Mutating a minibinder against an Actinoplanes WD40 repeat protein

The target was a WD40 repeat domain-containing protein from unclassified Actinoplanes, possibly just one domain of it.

Target sequence: MFAVTLDEYRCVSLAFSPDATLLAIGGSNGLVGLWRVDTGRPLRHFVHDLLGSPVRAVAFAPDGSLLAAAGGEHLKVRDLRTGRLILKRQHPADLTAVAIDGTSTRIATACADGTVRIWTRRGVLTSQEPNACTAETSRLSFDGDRPVPAAETGDSISSADGRWMATITDTGAGVRVRSAVPKPRAS

Starting minibinder: MNLSPYKLSNPKVQKKLEEVAEAAEKAKKSPKGHDKLLKAIDELFEEVKGSSLPSQDVRNLRKFIQDYLGDMQPDPALPIHRRVQAFLRQ

This is the structural model for those sequences.
Amino acid sequence: MFAVTLDEYRCVSLAFSPDATLLAIGGSNGLVGLWRVDTGRPLRHFVHDLLGSPVRAVAFAPDGSLLAAAGGEHLKVRDLRTGRLILKRQHPADLTAVAIDGTSTRIATACADGTVRIWTRRGVLTSQEPNACTAETSRLSFDGDRPVPAAETGDSISSADGRWMATITDTGAGVRVRSAVPKPRAS
Amino acid sequence: MNLSPYKLSNPKVQKKLEEVAEAAEKAKKSPKGHDKLLKAIDELFEEVKGSSLPSQDVRNLRKFIQDYLGDMQPDPALPIHRRVQAFLRQ
Repeated sequence: MFAVTLDEYRCVSLAFSPDATLLAIGGSNGLVGLWRVDTGRPLRHFVHDLLGSPVRAVAFAPDGSLLAAAGGEHLKVRDLRTGRLILKRQHPADLTAVAIDGTSTRIATACADGTVRIWTRRGVLTSQEPNACTAETSRLSFDGDRPVPAAETGDSISSADGRWMATITDTGAGVRVRSAVPKPRAS
Repeated sequence: MNLSPYKLSNPKVQKKLEEVAEAAEKAKKSPKGHDKLLKAIDELFEEVKGSSLPSQDVRNLRKFIQDYLGDMQPDPALPIHRRVQAFLRQ
């Protein structure tokens, strides 16, 4: 178990990379931080919003190539290898959730205007479903081709392999990462 | 370079904004321009701090920051973010 202490911002969103080696932290000040799970050390930060809108959601592509972030009115998608911004899309209202589908080809956003949108990796809007979410929607997932919004309040996430759990602590000033696999009890 | 969407009514601040825009274009082409860009941003924010801007100028300045500076490559983005956050706190 180890803990990350955040000096300049609070954690408002979390995601593990699909291989469980990285943890993305969406910041209250418009930053997205990447942290190494094995060492607890920072790898890099991206600036999502210079004006400091909270990054309410982050998601990794299942193929490990991309990181999507949603905060303020913007979706931004970055190439993880280079850190380059490859996609930016403004929305009519604040974004509250983001997901990337199992093929890593489609990105869904939940917007406070009530609309769930689906974008291709190249930024083409292929679907918009009004009255599909609310400003309180905090999660998206894909059920096959369909995005499924939810309003969950949990402060923990698990890695896809089930090995790790990350928990927001101290009202977002910290993130605790621990093994989710039980150790044998001392007898 | 089209700065019409970001036009400010205060001519001293407008000149500093134009200098930031010019430095930003150069910094996109070369890391050597990063220090000049950061200095230009500092000078813009000092000029704004010494001014009383009308609400429309403030909105245009925020739009300029977001549209013109918001997609800089990672190298200067963190120093820019720190400057913008410090400025907005004032």

All structures and binding effects described here were inferred by computation, and none was measured.

The first candidate combined p.Ser30Asp, p.Lys39Glu, p.Ala77Gln and p.Leu78Tyr, and its predicted affinity was higher. Binder positions 30 and 39 made no lasting target contact before or after, and Gln77 rested on target Val47 as alanine had. Leu78 had lain against target His45 and Val47, whereas tyrosine reached Leu31 and hydrogen-bonded to Glu8. That polar contact may have helped, although no mutation was tested alone. Binder Asp71 lost its salt bridge to target Lys76. This became the working design.

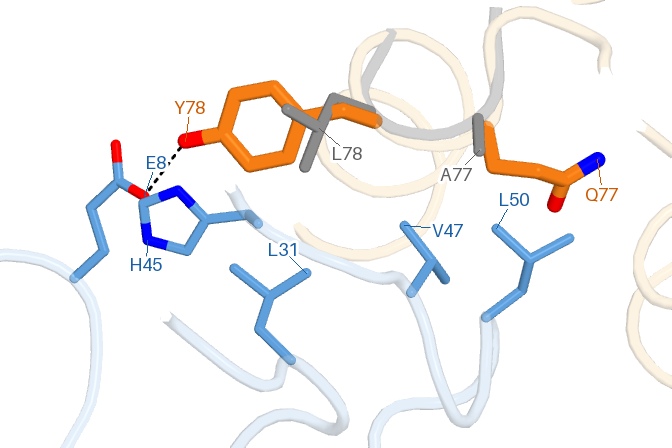
Binder p.Leu78Tyr and p.Ala77Gln near target Glu8, Leu31, His45 and Val47, with old side chains gray, new ones orange and target residues blue. Each close-up shows one of several predicted models, with close polar atoms joined by dashes; some don't hold up in repeat predictions, and the text doesn't count them.

Next came p.Leu69Tyr, p.Gln73Glu, p.Val84Thr and p.Leu88Lys, which left predicted binding much weaker. No reliable bound arrangement emerged. Binder Leu69 had grazed target Leu50, Gln73 had touched target Leu85 and hydrogen-bonded to its backbone, and binder Val84 and Leu88 had covered target Leu51. Putting polar and charged groups against that leucine could have been costly. The candidate was dropped.

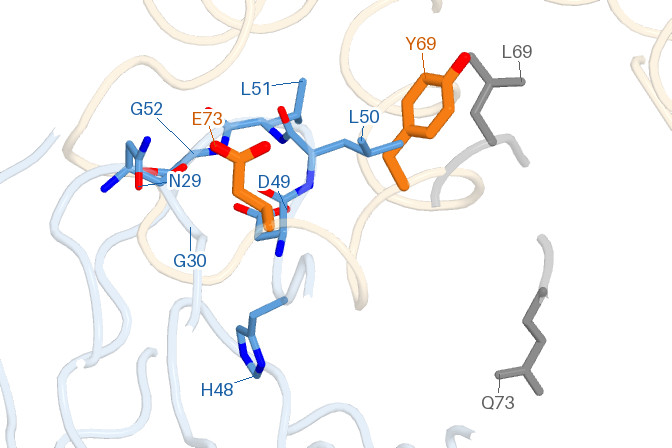
Binder p.Gln73Glu and p.Leu69Tyr laid onto the earlier pose, with target His48, Asp49, Leu50 and Leu51.

With p.Asp75Glu and p.Tyr78Ile, predicted affinity was much higher. Binder position 75, in a loop, stayed clear of the target. Ile78 gave up tyrosine's contacts with target Glu8 and Leu31 and settled against His45 and Val47. A compact hydrophobic side chain plausibly suited these strand residues, though the starting leucine had touched them too, so contacts alone did not explain the size of the gain. Both mutations entered the working design.

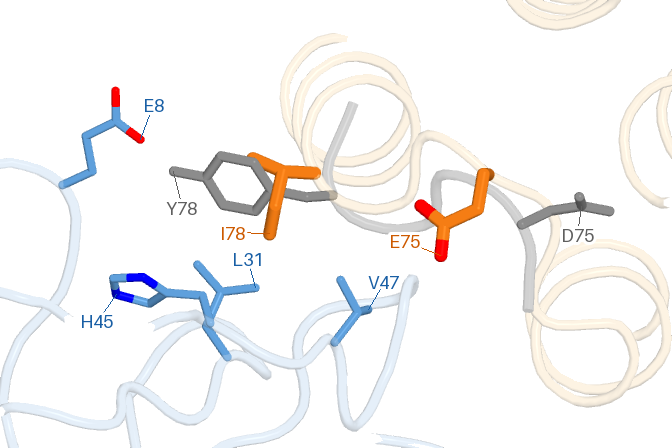
Binder p.Tyr78Ile and p.Asp75Glu, shown with target Glu8, Leu31, His45 and Val47.

The pair p.Arg62Gln and p.Asp71Ser, both in binder helix 3, was predicted to weaken binding. Gln62 still lay against target Leu51, but Ser71 lost the packing and salt bridge that aspartate had made with target Lys88. Serine is short and uncharged, so the missing ion pair seemed the likelier cause. A new contact between binder Gln66 and target His74 did not rescue the candidate, which was set aside.

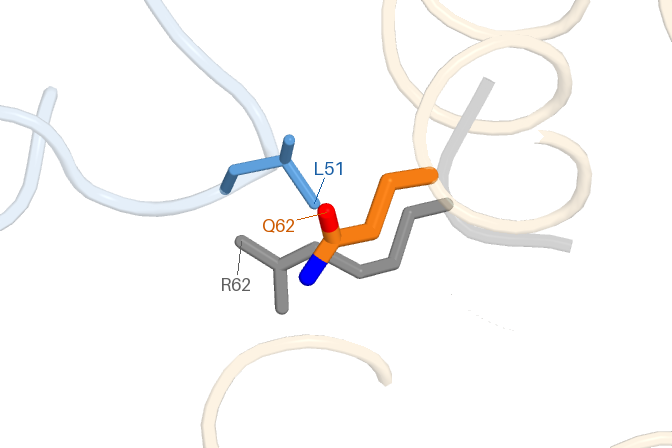
Binder p.Arg62Gln beside target Leu51.

A candidate carrying p.Arg62Trp, p.Asp67Leu, p.Leu69Phe and p.Arg82Ile was far less likely to bind, by the model. It could not be placed with confidence. Hydrophobic residues had replaced binder Asp67 and Arg82, which formed salt bridges to target Lys88 and Glu8 respectively, and aromatic rings had been introduced where the binder met target Leu50 and Leu51. Lost charge pairing or crowding could have been responsible, and the working design stayed as it was.

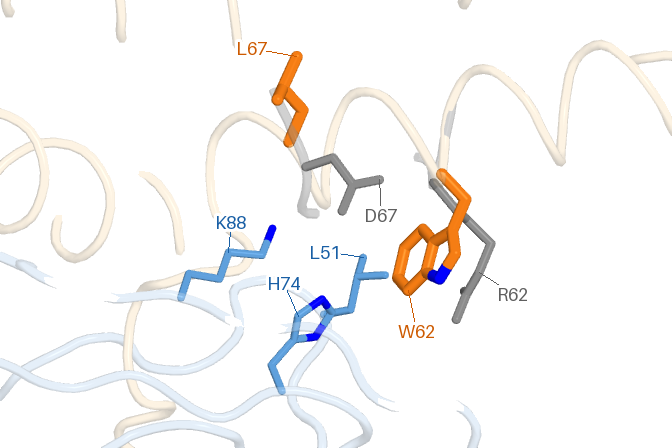
Binder p.Asp67Leu and p.Arg62Trp laid onto the earlier pose, near target Leu51, His74 and Lys88.

Together, p.Arg62Lys and p.Leu69Asn were predicted to be strongly deleterious. Lys62 only brushed target Leu51, where arginine had packed. Asn69 made closer contact with target Leu50 than leucine had, and hydrogen-bonded to its backbone and to Asp49. However, the binder shifted, losing the bond from its Gln66 to target Asp49 and the hold of its Asp71 on target Lys88. The new bonds apparently came at the expense of established ones, and neither mutation was kept.

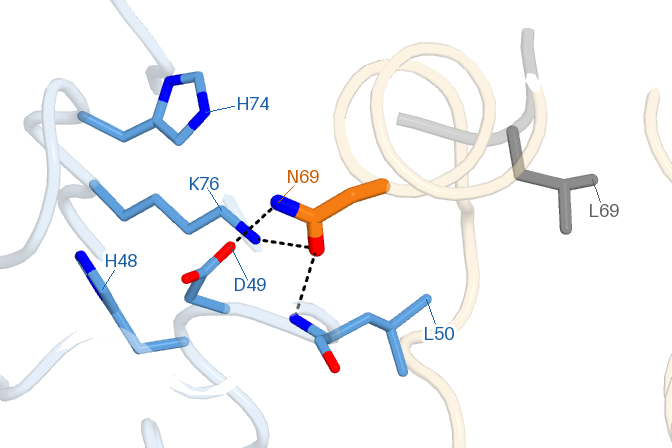
Binder p.Leu69Asn near target Asp49, Leu50 and His74, with the old binder laid onto the new pose.

Predicted affinity was much lower with p.Asp71Pro, p.Gln77His, p.Ile78Leu and p.Leu88Glu. The model gave no trustworthy complex. The swaps at binder positions 77 and 78, by target Val47, looked comparatively mild. Proline, though, removed the charge that paired with target Lys88 and could have distorted helix 3, while glutamate put a charge where binder Leu88 had met target Leu51. The set was discarded.

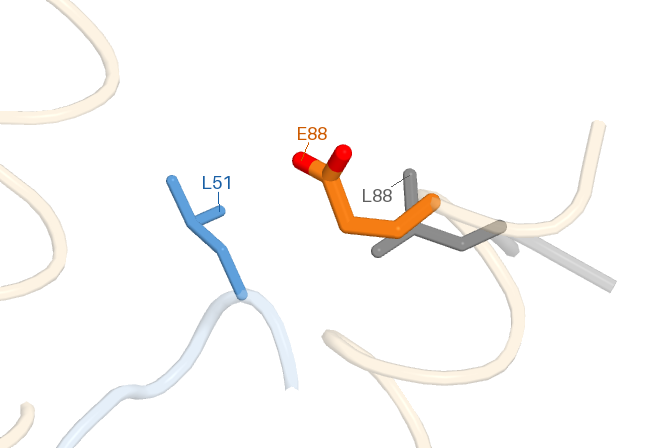
Binder p.Leu88Glu beside target Leu51.

The combination of p.Asn2Lys, p.Leu44Phe, p.Met72Asp and p.His81Arg was predicted to weaken binding greatly. Binder positions 2 and 44 remained off the interface, and Asp72 just reached target Leu85. Arg81 kept histidine's hydrogen bond to the backbone of target Asn29 and its packing against Asn29 and Leu31, but lost Val47 and Leu50. The compact ring probably filled this site better than a long, flexible chain, although effects of the other mutations on the fold could not be excluded. None was carried forward.

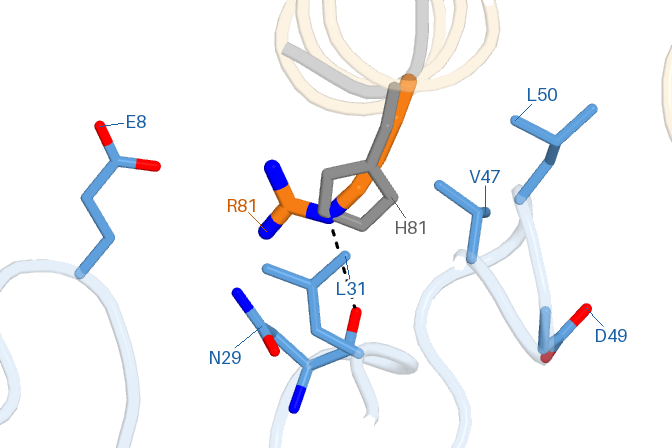
Binder p.His81Arg among target Asn29, Leu31, Val47 and Leu50.

Introducing p.Leu69Phe, p.Ile78Phe, p.Ile80Pro and p.Leu88Gln made predicted binding much weaker. No dependable pose was found. All the replaced residues were aliphatic: binder Leu69 and Ile80 had faced target Leu50, Ile78 had faced His45 and Val47, and binder Leu88 had faced Leu51. Proline in helix 4 was an obvious suspect, but this much disturbance to the hydrophobic face left the cause open. The working design was retained.

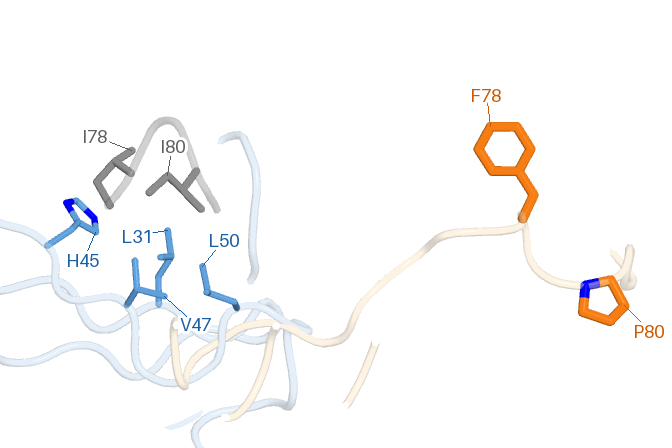
Binder p.Ile78Phe and p.Ile80Pro laid onto the earlier pose, by target Leu31, His45, Val47 and Leu50.

The helix 4 mutations p.Gln85Lys and p.Leu88Val gave a much lower predicted affinity. The binder's placement became uncertain. Its Gln85 had hydrogen-bonded to the backbone of target Leu50, and its Leu88 had rested on Leu51. Lysine may have been a poor substitute for the neutral amide, and valine may have been too short to reach. Both were rejected.

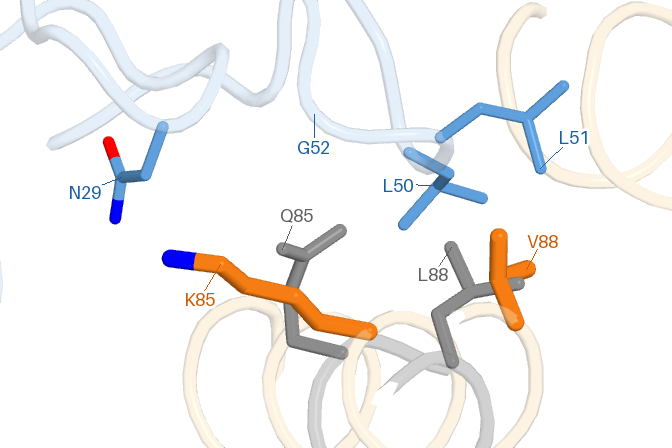
Binder p.Gln85Lys and p.Leu88Val near target Asn29, Leu50, Leu51 and Gly52.

For p.Ile78Gln with p.Arg82Val, the predicted effect was strongly deleterious. There was no convincing bound structure to inspect. Glutamine placed a polar group where binder Ile78 had packed against target His45 and Val47, and valine could not reproduce the salt bridge from binder Arg82 to target Glu8. Either might have loosened helix 4 from the target, and the pair went no further.

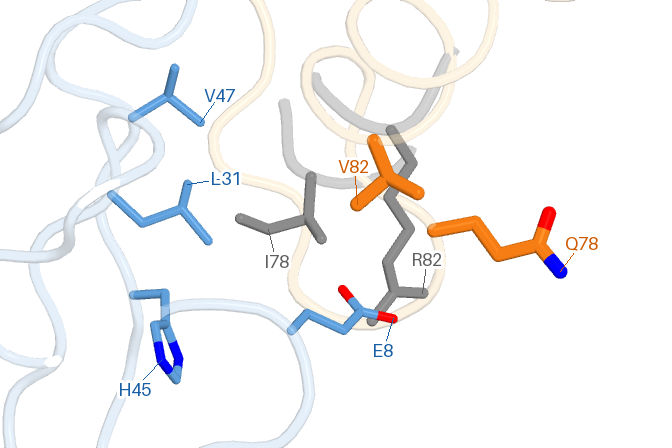
Binder p.Ile78Gln and p.Arg82Val laid onto the earlier pose, with target Glu8, Leu31, His45 and Val47.

Another candidate had p.Gln66Asn, p.Gln73Ala, p.Gln85Asn and p.Leu88Val, and was much less likely to bind, by the model. Every side chain got shorter. Binder Asn66 kept its contacts with target Asp49 and Leu51 and added a hydrogen bond to the Leu50 backbone. Binder Asn85 lost its own bond to that backbone, Val88 fell away from target Leu51, and Ala73 no longer reached target Leu85. Binder Asp71 also stopped packing against target Lys88. Side-chain reach appeared to matter, and the working design was unchanged.

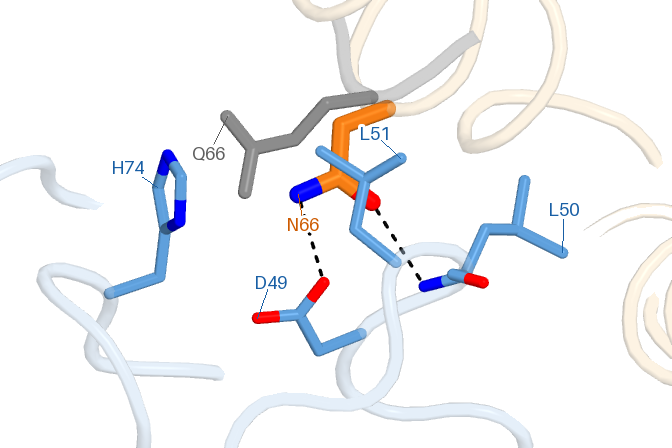
Binder p.Gln66Asn near target Asp49, Leu50, Leu51 and His74.

The set p.Asp67Asn, p.Gln73Ala, p.Gln77Leu and p.Ile78Leu was predicted to be about neutral. Binder Asn67 lost the salt bridge to target Lys88, and Ala73 lost contact with target Leu85. Leu77 stayed on target Val47, while Leu78 kept His45 and exchanged Val47 for Leu31. Binder Gln66 gained packing against target Asp49 and His74, and Leu69 against Leu50. Either the gains offset the losses or the lost contacts were of modest value. With no clear advantage, the candidate was not adopted.

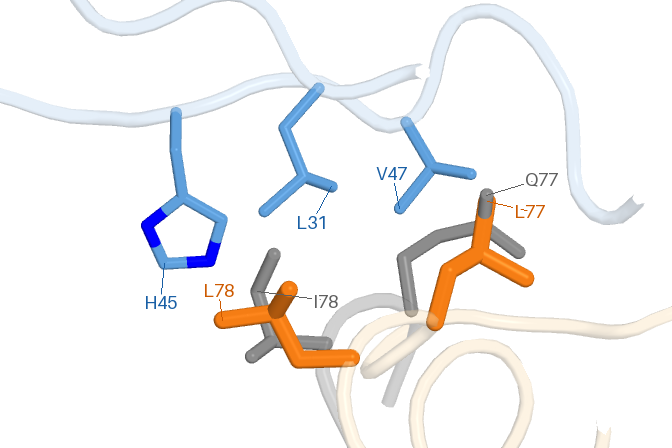
Binder p.Ile78Leu and p.Gln77Leu beside target Leu31, His45 and Val47.

Predicted binding was much weaker for p.Gln66Leu, p.Ile78Val, p.Gln85Met and p.Leu88Val. Binder Leu66 still touched target Leu51 but could not hydrogen-bond to Asp49. Met85 traded the bond to the target Leu50 backbone for packing against Leu51 and Gly52. Val78 only skimmed target Val47, Val88 had no lasting contact, and binder Asp71 lost its packing against target Lys88. Nonpolar character evidently could not make up for lost hydrogen bonds and reach. These mutations were left behind.

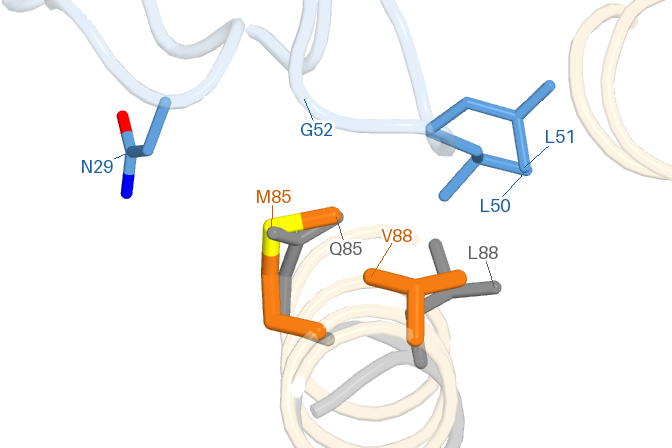
Binder p.Gln85Met and p.Leu88Val near target Asn29, Leu50, Leu51 and Gly52.

Combining p.Leu69Val with p.Gln77Gly lowered predicted affinity sharply. Binder Val69 actually packed against target Leu50, which leucine had only grazed, but Gly77 kept just faint contact with Val47 and Leu50. Glycine has no side chain and favors helices poorly, so it may have loosened helix 4. Valine is also a weaker helix former than leucine, and the two effects could not be separated. The pair was dropped.

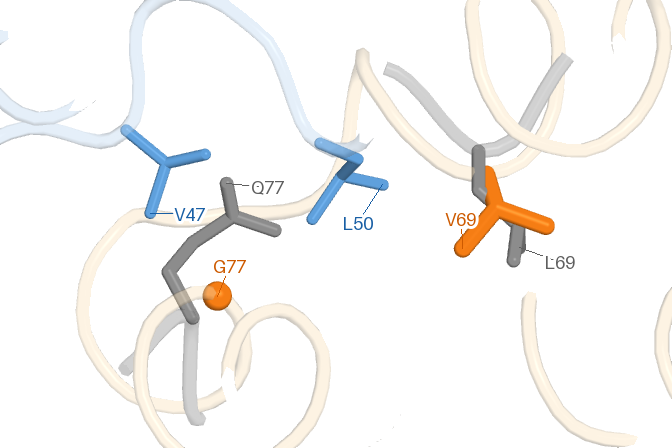
Binder p.Gln77Gly and p.Leu69Val by target Val47 and Leu50.

The mutations p.Asp67Tyr and p.Gln85Met were predicted to be deleterious. Binder Tyr67 gave up the salt bridge to target Lys88, instead lying against His74 and Gln90 and hydrogen-bonding to the latter. Binder Met85 again exchanged its bond to the target Leu50 backbone for contact with Leu51 and Gly52. Since the same salt bridge had been lost in the neutral candidate, suspicion leaned toward position 85, without settling the matter. The working design stood.

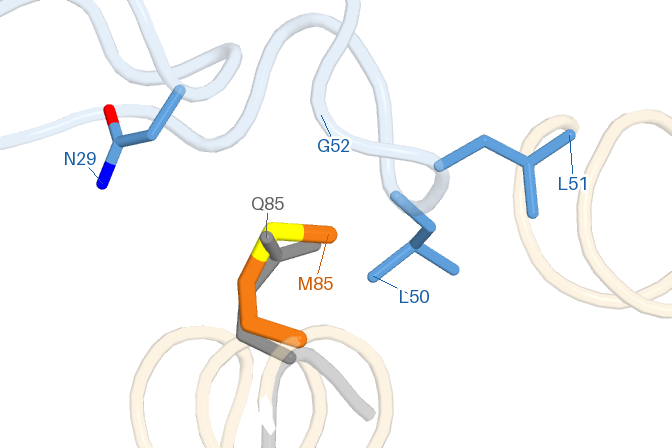
Binder p.Gln85Met beside target Asn29, Leu50, Leu51 and Gly52.

With p.Leu69Arg, p.Asp71Ser, p.Val84Ile and p.Leu88Ser, the binder was far less likely to bind, by the model. No credible pose resulted. Binder Val84 had only lightly touched target Leu50 and Leu51, and isoleucine was a conservative replacement. More plausibly, the harm came from a charge beside target Leu50, the missing acid opposite target Lys88, or a small polar residue facing Leu51. Nothing was retained.

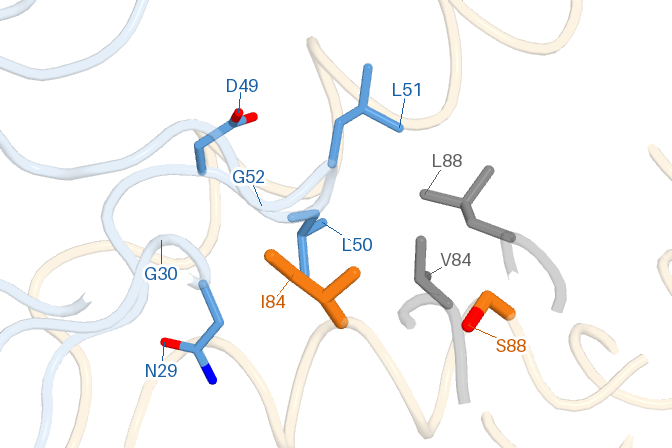
Binder p.Leu88Ser and p.Val84Ile laid onto the earlier pose, near target Asp49, Leu50, Leu51 and Gly52.

A candidate with p.Asp67Asn, p.Gln73Leu, p.Gln77Asn and p.Ile80Gln had much lower predicted affinity. Its position on the target could not be resolved. Binder positions 67, 73 and 77, which had contacted target Lys88, Leu85 and Val47, had all varied in the neutral candidate, with the same asparagine at 67. That pointed tentatively to polar Gln80 replacing the isoleucine against target Leu50, though Leu73 and Asn77 were new too. It was not kept.

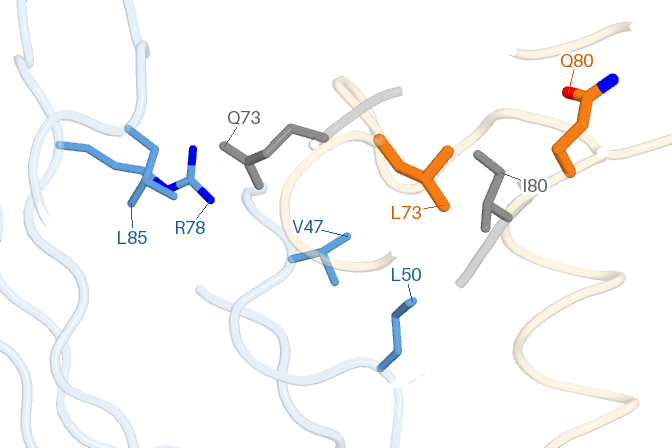
Binder p.Gln73Leu and p.Ile80Gln, shown with target Val47, Leu50, Arg78 and Leu85.

The best design overall was the third candidate, which differed from the start by p.Ser30Asp, p.Lys39Glu, p.Asp75Glu, p.Ala77Gln and p.Leu78Ile. Its predicted binding was much stronger than the starting design's, and its interface was modelled with confidence.

Final sequence: MNLSPYKLSNPKVQKKLEEVAEAAEKAKKDPKGHDKLLEAIDELFEEVKGSSLPSQDVRNLRKFIQDYLGDMQPEPQIPIHRRVQAFLRQ

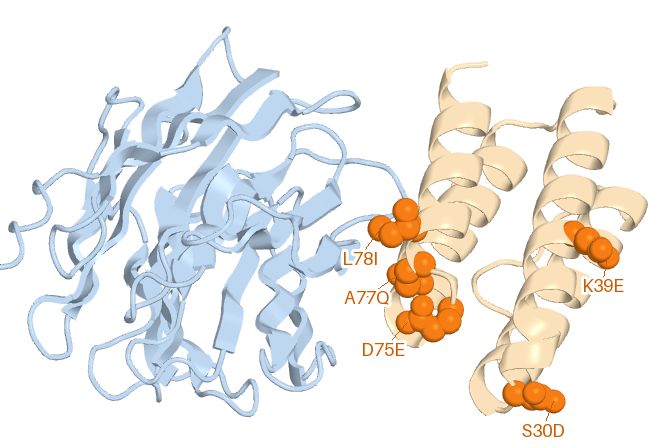
The whole final complex, with the target pale blue, the binder pale orange and side chains that differ from the start as orange spheres.

The predictions favored a binder that covered the target's Leu50 and Leu51 loop from helices 3 and 4, using aliphatic Ile65, Ile80 and Leu88 along with Arg62 and Gln66. Against the target strand holding His45 and Val47, they favored isoleucine at binder position 78, with leucine tolerated in one combination, and a side chain such as glutamine or leucine at 77. Binder His81 spanned target Asn29, Leu31, Val47 and Leu50. The favored polar pairings were binder Gln66 with target Asp49, binder Gln85 with the target Leu50 backbone, binder Arg82 with target Glu8, and binder Asp71 with target Lys88. Binder Asp67 and Gln73 looked more negotiable.

Because mutations always came in groups, the warnings for individual positions remain inferences. The predictions argued against shorter or polar replacements for binder Leu88 and Ile80, proline or glycine in the contacting helices, and trading established hydrogen bonds or salt bridges for hydrophobic bulk. Every candidate that replaced binder Leu69 also had much weaker predicted binding, so even that lightly touching residue seemed best left alone.